Minibinder design against ribosome maturation factor RimM

The target is ribosome maturation factor RimM from Cereibacter sphaeroides.

Target sequence: MTKTDRVCVGAIAGAFGVKGEVRLKSFCTEPTDIASYGPLSTEKGDRSFRVTLTRPVAGGLGARLSDVTTKEEADALRGVGLYVDRARLPSLGDDEFYHADLIGLEVRDTGGALLGRVHAVHNHGAGDILEIAGAVGREGLLLPFTRAVVPTVDLAAGRIVADPPEGLD

Starting binder sequence: MPYYLNARLIVRWERGQGEARVGRPLTPEDMEELYAEVIARTREELAQVEAFAREDPEAYREDIEHIRAVLRRLERRLARRRARRARREAQ

Predicted starting complex, target first:
Amino acid sequence: MTKTDRVCVGAIAGAFGVKGEVRLKSFCTEPTDIASYGPLSTEKGDRSFRVTLTRPVAGGLGARLSDVTTKEEADALRGVGLYVDRARLPSLGDDEFYHADLIGLEVRDTGGALLGRVHAVHNHGAGDILEIAGAVGREGLLLPFTRAVVPTVDLAAGRIVADPPEGLD
Amino acid sequence: MPYYLNARLIVRWERGQGEARVGRPLTPEDMEELYAEVIARTREELAQVEAFAREDPEAYREDIEHIRAVLRRLERRLARRRARRARREAQ
């Protein structure tokens, strides 16, 4: 379960070069915004990095992280998520959510039946799609994240309500 | 799992009639089309990442493995949906 106090904004994809530069994956709408939040922490909060972008690289951003000066140090960080305090992120509109807040939400249909939980969010340029891991005895499904298919999102209750397609039973 | 996909920090809940699926009940065929669309776009992502990997194969190995696993999962789900629909239509 992703913590609500900090949000993952990207991840380290290993070394770029031999002097400690890293390749970053940015989840930000504008990818370079990952460097605009001030220091980023690990998931556990046991390390913190200042990020200085250096150059675009294939599939990501080149960057230097504070206290990372060798290729070996950079490679050891492969796969490490980078988190920012929620207070540092911009306010969201009524139609927007952080992906971390959707993962793990309980999914029920309009009649209250448990369908499963949000496992992942896919975005392929045509809109966000929720992948639902099915509850026991149910297949997983994909739900376009639209008001028609997902009429309710209730973060306080930890649940969404979906109107899944008919004709599967 | 957002690290190795085209994860986005901010997820948008579309208003109104943004998608062809908005405002009407989805059919089994609509769901098959959705899976096919997601699969096709995921294959495009894989091709792009494989092209990146030509310059630095080890930097993208885990990404490629992950995307291929995602594709296998989605393809299995589509196949199961098609089989289920075919059984209903044969009744």
């Amino acid at each position: 379960m992703t913590k609500t106090d900090r949000v993952c904004v990207g991840a380290i994809a290993g070394a770029f070069g031999v002097k400690g530069e890293v390749r970053l994956k940015s989840f930000c709408t504008e990818p370079t915004d990952i460097a605009s939040y001030g220091p980023l922490s690990t998931e556990k909060g046991d390390r913190s990095f200042r990020v200085t972008l250096t150059r675009p690289v294939a599939g990501g951003l080149g960057a230097r992280l504070s206290d990372v000066t060798t290729k070996e140090e950079a490679d050891a960080l492969r796969g490490v998520g980078l988190y920012v305090d929620r207070a540092r992120l911009p306010s969201l509109g009524d139609d927007e959510f952080y992906h971390a807040d959707l993962i793990g939400l309980e999914v029920r249909d309009t009649g209250g039946a448990l369908l499963g939980r949000v496992h992942a969010v896919h975005n392929h340029g045509a809109g966000d799609i929720l992948e639902i891991a099915g509850a026991v005895g149910r297949e997983g499904l994909l739900l376009p994240f639209t008001r028609a298919v997902v009429p309710t999102v209730d973060l306080a209750a930890g649940r969404i309500v979906a109107d899944p397609p008919e004709g599967l039973d | 799992m957002p690290y190795y996909l085209n994860a986005r920090l901010i997820v948008r809940w579309e208003r109104g009639q943004g998608e062809a699926r908005v405002g009407r009940p989805l059919t089994p065929e609509d769901m098959e089309e959705l899976y096919a669309e997601v699969i096709a776009r995921t294959r495009e992502e894989l091709a792009q990442v494989e092209a990146f990997a030509r310059e630095d194969p080890e930097a993208y190995r885990e990404d490629i493995e992950h995307i291929r696993a995602v594709l296998r999962r989605l393809e299995r789900r589509l196949a199961r949906r098609r089989a289920r629909r075919a059984r209903r239509e044969a009744q």

Every structure and binding outcome described here is a computational prediction, not a measurement.

1. The first candidate is R12W/F52D/R73Y. Arg12, in the binder's strand, forms a salt bridge with target Glu96 and a backbone hydrogen bond to target Asp128. Phe52, in its first helix, rests on target Ala58 and Gly59, and Arg73, in its second, pairs with target Glu131. Placed in the starting design, these swaps shift predicted binding very unfavorably and are dropped. No reliable bound pose emerges. Losing the salt bridges and putting a charge on a packing surface could each contribute.

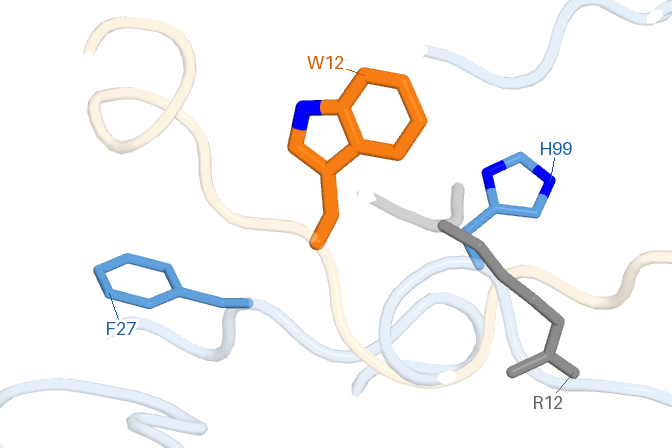
Close-up of R12W with the old binder laid onto the new pose, showing the old side chain in gray, the new one in orange, and target Phe27 and His99 in blue. Each close-up shows one of several predicted models, with close polar atoms joined by dashes; the text counts only contacts that most of the models share.

2. T42A changes a first-helix threonine that only grazes target His124. Its predicted effect on binding is neutral, and it is not kept. Alanine settles against His124, while binder Asp56 loses its salt bridge to target Arg23. The threonine hydroxyl seems dispensable.

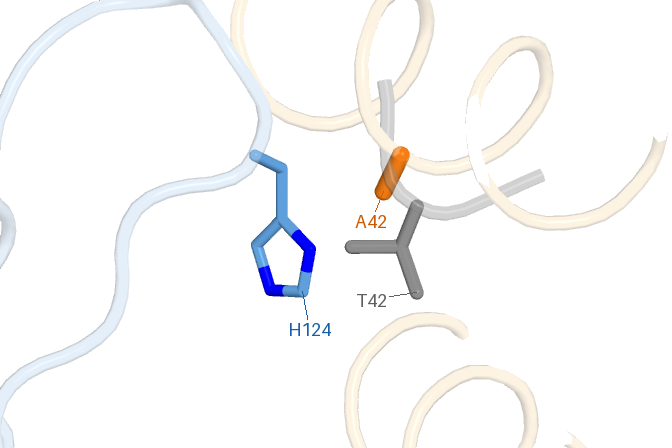
T42A beside target His124.

3. Y3H/N6Q/R8P alters the binder's N-terminal loop, where Tyr3 lies on target Phe27, Asn6 has no stable partner, and Arg8 packs and hydrogen-bonds with target Asn123. The swaps are expected to leave binding as it is and are set aside. Gln6 reaches target Phe27 and His99, His3 only brushes Phe27, and Pro8 meets Asn123 without the hydrogen bond. Gains and losses may cancel.

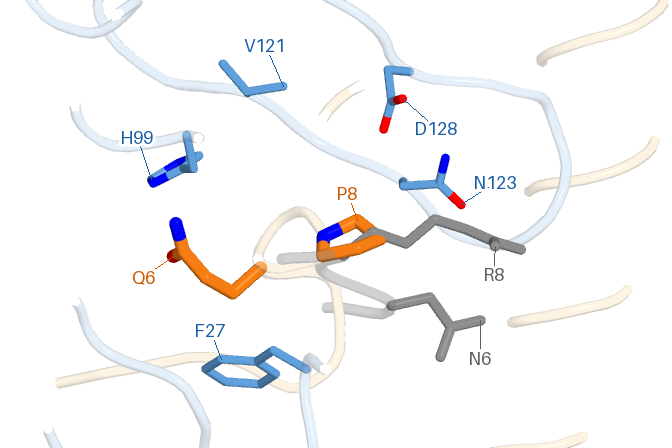
R8P and N6Q with target Phe27, His99, Val121, Asn123 and Asp128.

4. R73N/L74F/R80K lies in the binder's second helix. Arg73 and Arg80 form salt bridges with target Glu131 and Glu139 respectively, and Leu74 touches target Leu142. The computed binding verdict is steady, so the starting design stays. In a shifted pose, Asn73 has no lasting contact, Phe74 covers Glu131 and Leu142, and Lys80 preserves its bridge. Either the Arg73 bridge matters little or the added packing offsets its loss.

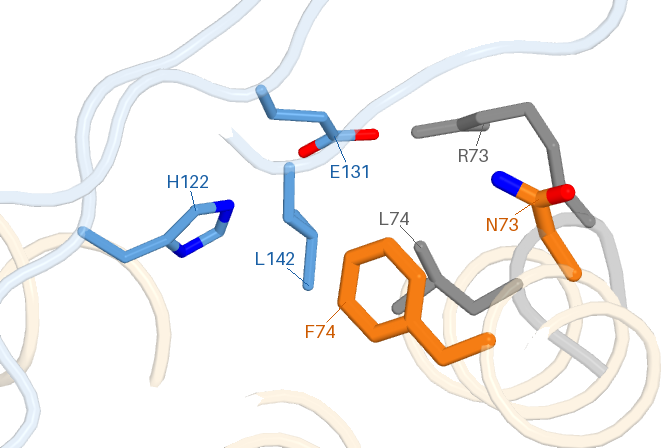
L74F and R73N with target His122, Glu131 and Leu142.

5. V11M/R41T/Y60D spans the binder's strand and both helices. Val11 pairs with the backbone of target Phe97 and sits among target His99, Leu102, Val121, Asp128 and Phe145. Arg41 leans on target His124, and Tyr60 hydrogen-bonds to target Arg23 and Ala58. Together the swaps probably shift predicted binding unfavorably, and they are dropped. The pose moves, with Met11 keeping the same partners, Thr41 losing contact and Asp60 pairing with target Arg78. Lost packing at binder positions 41 and 60 is a plausible cost, though methionine may also fit less well.

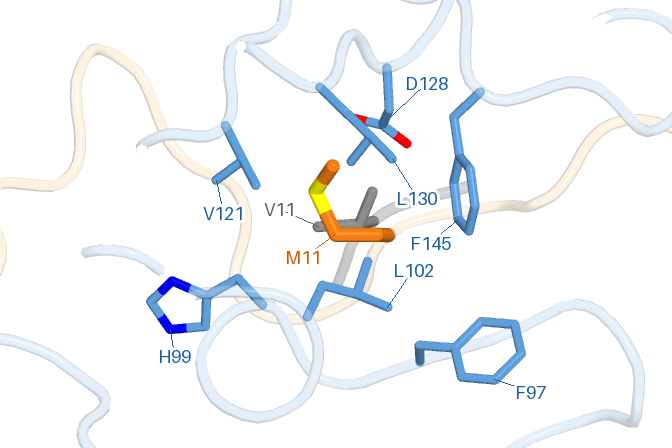
V11M among target Phe97, His99, Leu102, Val121 and Phe145.

6. Next is I10L/W13E/Y35V. Binder Ile10 touches target Leu92, Glu96 and Tyr98. Trp13, just past the strand, nestles among target residues including Phe97, Phe145, Arg147, Pro151 and Val153, and first-helix Tyr35 hydrogen-bonds to the backbone of target Leu142. The predicted effect on binding is negative, and nothing is retained. The binder docks differently: Glu13 finds no stable partner, Leu10 moves to target Phe145 and Arg147, and Val35 keeps only its packing. Replacing a well-enclosed aromatic ring with a charge is the likeliest cause, although that swap is not tested alone.

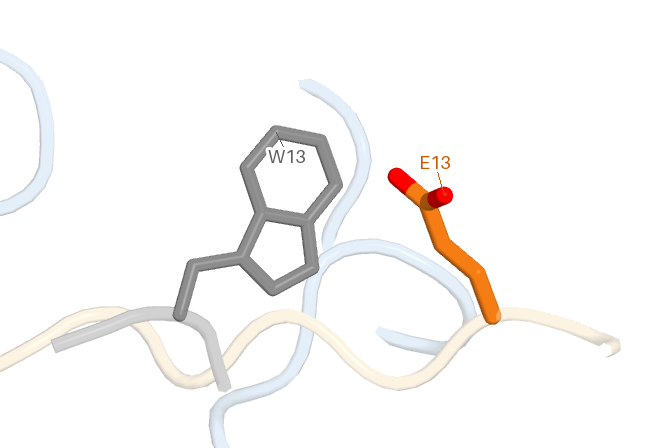
W13E with the old binder laid onto the new pose, with no target residue near enough to draw.

7. Y3M replaces the N-terminal loop tyrosine that lies on target Phe27. The swap leaves modelled binding about as it is and is not adopted. Methionine reaches target Cys8 and His99 as well as Phe27, which suggests that extra contacts from this end of the binder count for little.

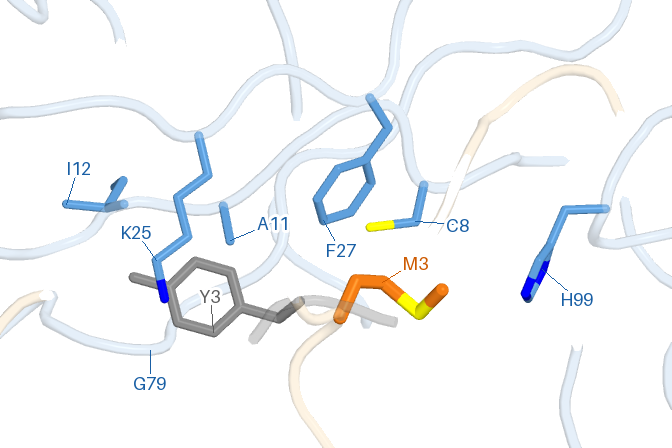
Y3M near target Cys8, Ala11, Phe27 and His99.

8. E14S changes the binder loop residue after Trp13, whose backbone hydrogen-bonds to the backbones of target Phe145 and Arg147. The predicted binding verdict is improved, and this candidate becomes the best design so far. Ser14 keeps the bond to Arg147, while binder Arg15, Tyr35 and Arg77 gain packing on target Arg147, Pro144 and Leu141 respectively. A smaller, uncharged side chain may help the surrounding interface settle, but its own contacts do not explain the gain.

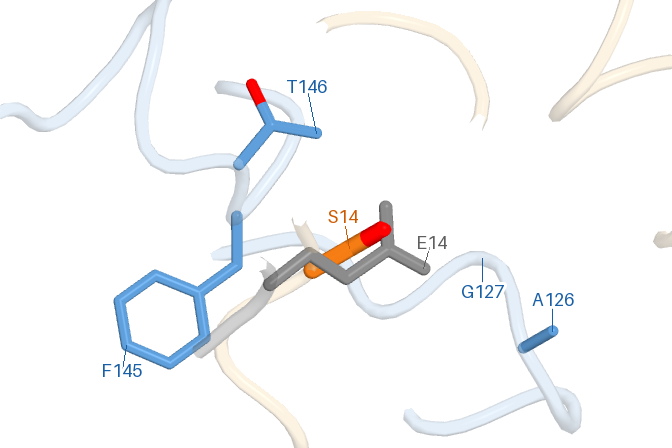
E14S with target Ala126, Gly127, Phe145 and Thr146.

9. Y60F removes the hydroxyl from a second-helix tyrosine that lies against target Arg23 and Lys25 and hydrogen-bonds to Arg23 and the backbone of target Ala58. Placed in the best design so far, it leaves predicted binding where it was and is not kept. Phe60 gives up the hydrogen bonds and rests on target Arg23 and Gly59, so the ring appears to matter more than the hydroxyl.

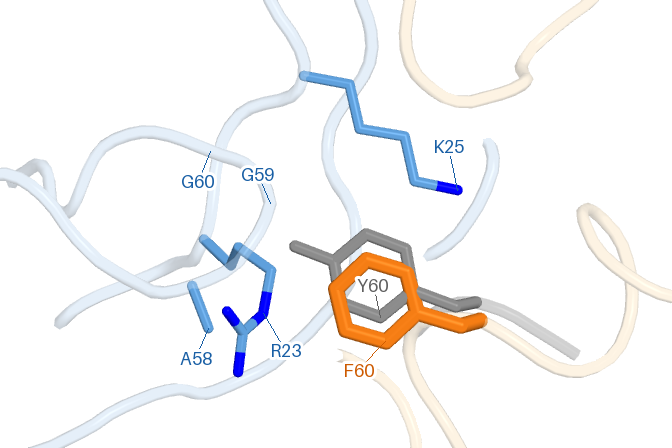
Y60F with target Arg23, Lys25, Ala58 and Gly59.

10. Q17R/Y60F/H66Y combines that swap with changes to binder Gln17, a loop residue without a stable contact, and second-helix His66, which hydrogen-bonds to target His122. The computed effect on binding is positive, and all three swaps carry forward. Tyr66 keeps the hydrogen bond and adds packing against target His122 and His124. Phe60 lies on target Arg23, Lys25 and Gly59, and Arg17 stays unengaged. Since Y60F alone is neutral, the larger ring at position 66 is a reasonable explanation, though Arg17 or the combination could contribute.

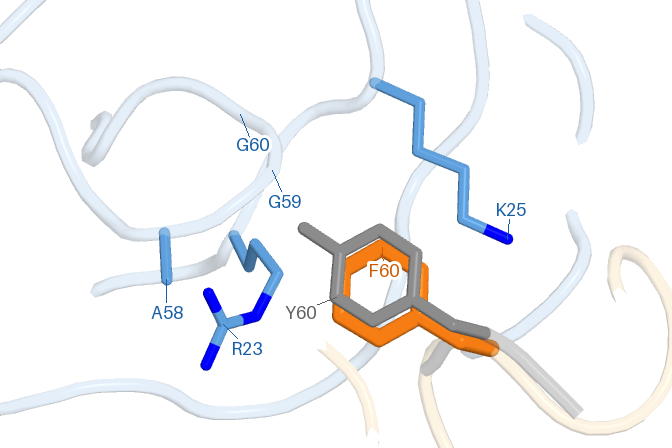
Y60F beside target Arg23, Lys25 and the Ala58 to Gly60 stretch.

11. L5A/R21P/R41K changes binder loop residues Leu5 and Arg21, neither in lasting contact with the target, and Arg41, which now touches target Ala126. The swaps are predicted to strengthen binding slightly and are kept. Ala5 skims target Lys25 and Gly59, Lys41 stays on Ala126, and Pro21 has no partner. Binder Tyr3 gains packing on target Ala11, Phe27 and Gly79. Proline may stiffen its loop, but no single swap can be credited.

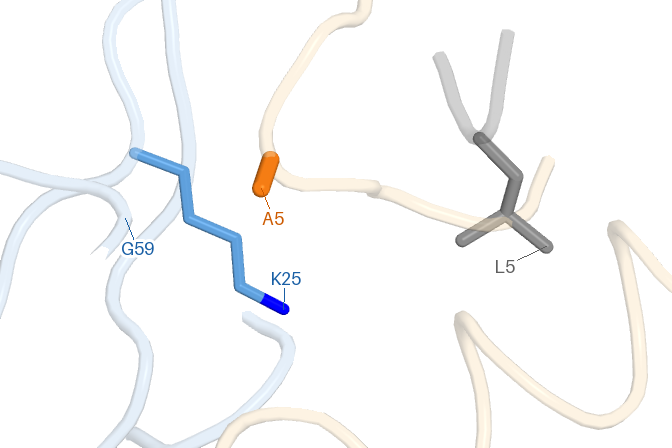
L5A near target Lys25 and Gly59, with the old binder laid onto the new pose.

12. E45S shortens a first-helix glutamate that rests against target His124. The modelled binding verdict is steady, and the glutamate stays. Serine keeps the packing and adds a hydrogen bond to the His124 backbone, while the binder's N-terminal loop trades contacts. The new bond may do little more than replace one with water.

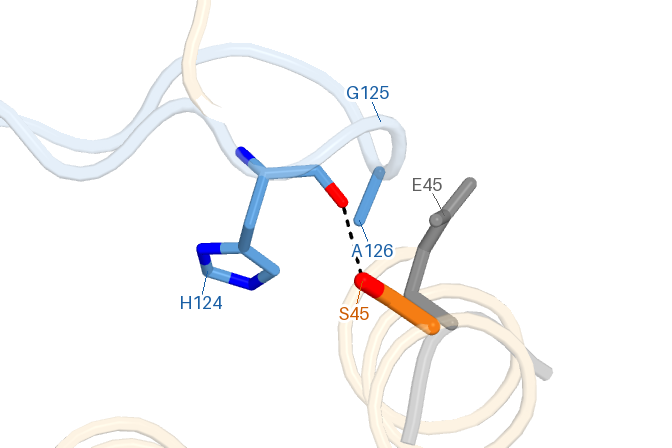
E45S with target His124, Gly125 and Ala126.

13. I10Y/D63Q changes binder Ile10, on target Leu92, Glu96 and Tyr98, and second-helix Asp63, which forms a salt bridge with target Lys25. In the best design so far, the pair shifts predicted binding sharply for the worse and is discarded. Tyr10 keeps its neighbors and adds hydrogen bonds to target Glu96 and Asn123, but Gln63 hardly reaches Lys25, and binder Ala7 and Leu9 lose their packing on target Phe27. The missing salt bridge, a bulky ring disturbing the adjacent loop, or both may be responsible.

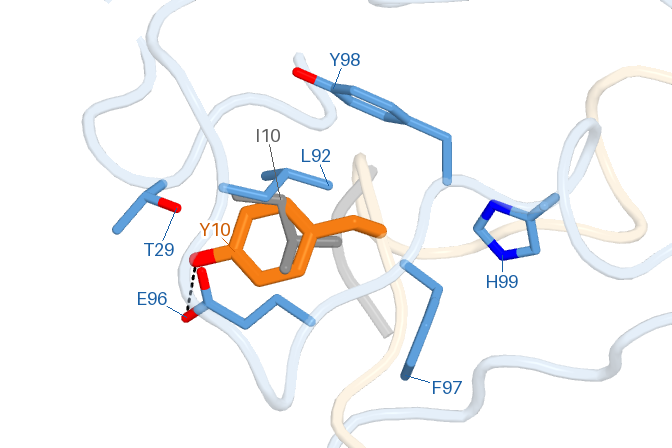
I10Y among target Leu92, Glu96, Phe97 and Tyr98.

14. L26Y changes a leucine in the loop before the binder's first helix, where it touches target Ala148, Val149 and Pro165. The expected effect on binding is neutral, and the candidate is set aside. The pose shifts and tyrosine lies on target Pro144 and Pro165, apparently exchanging one patch of packing for another of similar worth.

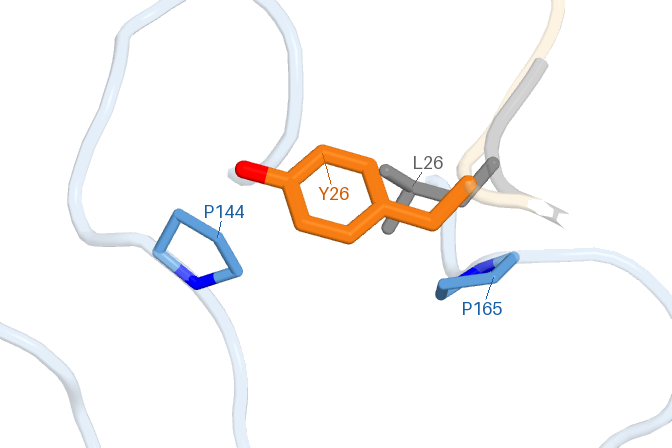
L26Y with target Pro144 and Pro165, with the old binder laid onto the new pose.

15. L26Y/V70A pairs the same loop swap with a change to second-helix Val70, which presses on target His122. Together they are predicted to strengthen binding, and both carry forward. Tyr26 again meets the target prolines in a shifted pose, and Ala70 only grazes His122. Binder Arg8 gains a salt bridge to target Asp128, and binder Met31 reaches target Glu166. The comparison with L26Y alone points to V70A, at least alongside Tyr26. The smaller side chain may give the helices room to seat better.

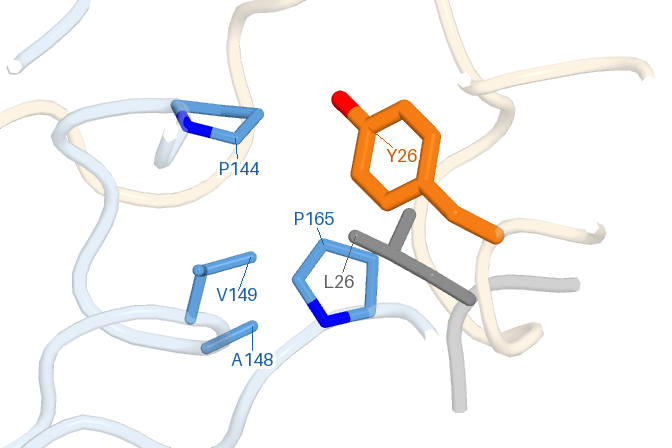
L26Y with target Pro144, Ala148, Val149 and Pro165.

16. L9N changes the leucine just before the binder's strand, which touches target Val9, Phe27, Cys28 and Tyr98 and makes backbone hydrogen bonds with target Phe27 and His99. The predicted binding verdict is steady, and leucine stays. Asparagine retains the backbone bonds and the Phe27 packing and adds a hydrogen bond to the backbone of target Cys8, which may make up for the lost hydrophobic contact.

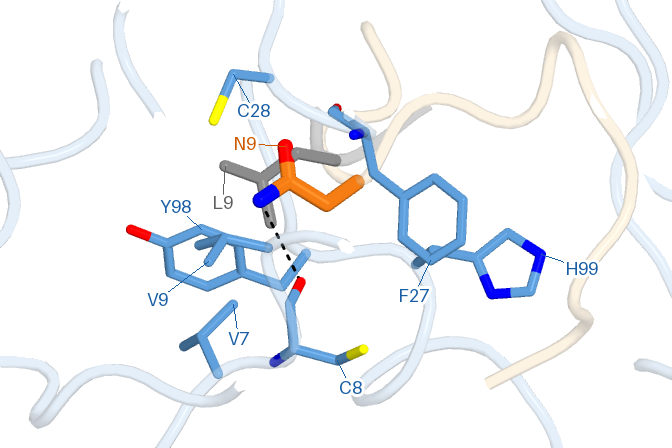
L9N among target Cys8, Val9, Phe27, Cys28, Tyr98 and His99.

17. Y3W/S14E enlarges binder Tyr3, on target Phe27, and restores glutamate in place of Ser14, whose backbone bonds to target Phe145 and Arg147. Placed in the best design so far, the swaps leave computed binding about where it was and are not kept. Trp3 spreads over target Ala11, Lys25 and Phe27, and Glu14 holds the same backbone bonds. Serine's earlier advantage may depend on context, or tryptophan may mask its loss.

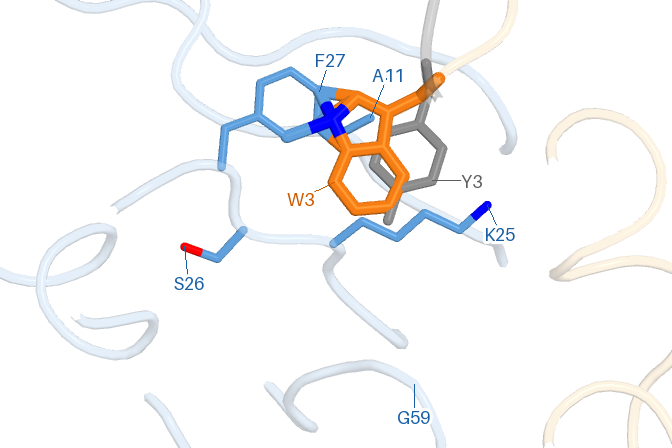
Y3W with target Ala11, Lys25, Ser26, Phe27 and Gly59.

18. S14N/Y26L/F60Y changes the same backbone-bonded serine, along with binder Tyr26, on target Pro144 and Pro165, and binder Phe60, on target Arg23, Lys25 and Gly59. The predicted effect on binding is negative, and the swaps are dropped. Asn14 keeps the backbone bonds, Leu26 touches only Pro165, and Tyr60 hydrogen-bonds to the backbones of target Ala58 and Gly59. The bridge from binder Arg8 to target Asp128 disappears. That loss and thinner packing on the prolines may outweigh the new bonds, but the swaps' effects cannot be separated.

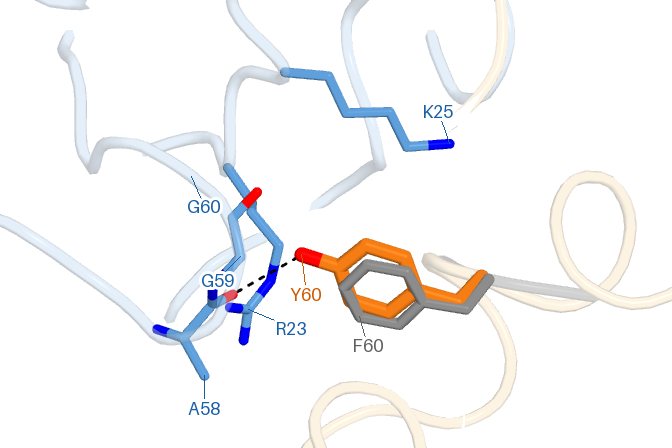
F60Y with target Arg23, Lys25, Ala58 and Gly59.

The best design overall is candidate 15, which carries L5A/E14S/Q17R/R21P/L26Y/R41K/Y60F/H66Y/V70A. It is predicted to bind far better than the starting design, and its interface is modelled with confidence.

Final binder sequence: MPYYANARLIVRWSRGRGEAPVGRPYTPEDMEELYAEVIAKTREELAQVEAFAREDPEAFREDIEYIRAALRRLERRLARRRARRARREAQ

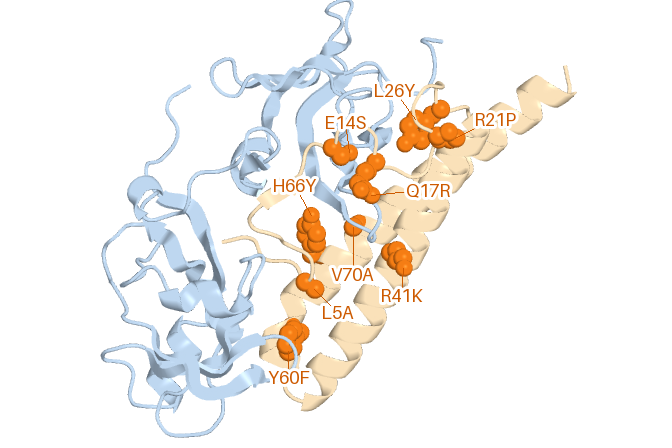
The whole final complex, with the target in pale blue, the binder in pale orange and the side chains that differ from the start as orange spheres.

The predictions favor a binder whose residues 9 to 14 hydrogen-bond to the target backbone at Phe27, Asp95, Phe97, His99, Phe145 and Arg147. In that segment, the best design keeps branched hydrophobic side chains at Ile10 and Val11 and the large ring of Trp13 among target Phe97, Phe145 and Pro151. Binder position 9 accepts leucine or asparagine, and serine at 14 helps in at least one setting.

Around this anchor, the favored binder lays Tyr26, Met31, Leu34, Tyr35, Val38 and Leu74 over the target's hydrophobic surface at Ile129, Leu142, Pro144 and Pro165. It has an aromatic ring at position 60 against target Arg23 and Lys25, with no need for a hydroxyl. Near target His122, alanine at 70 is favored alongside Tyr26, and tyrosine at 66 belongs to a favorable combination. Complementary charges line the interface: binder Asp56 and Asp63 face target Arg23 and Lys25, and the arginines of the second helix face target Glu131, Glu139 and Glu166.

The predictions disfavor combinations that put acids in place of the binder's aromatic residues at 13 or 52, and probably 60, or that pair a bulky aromatic at 10 or 12 with lost salt bridges. Each of these warnings comes from swaps made together. Extra contacts from binder position 3 and an added hydrogen bond at 45 bring no clear predicted gain.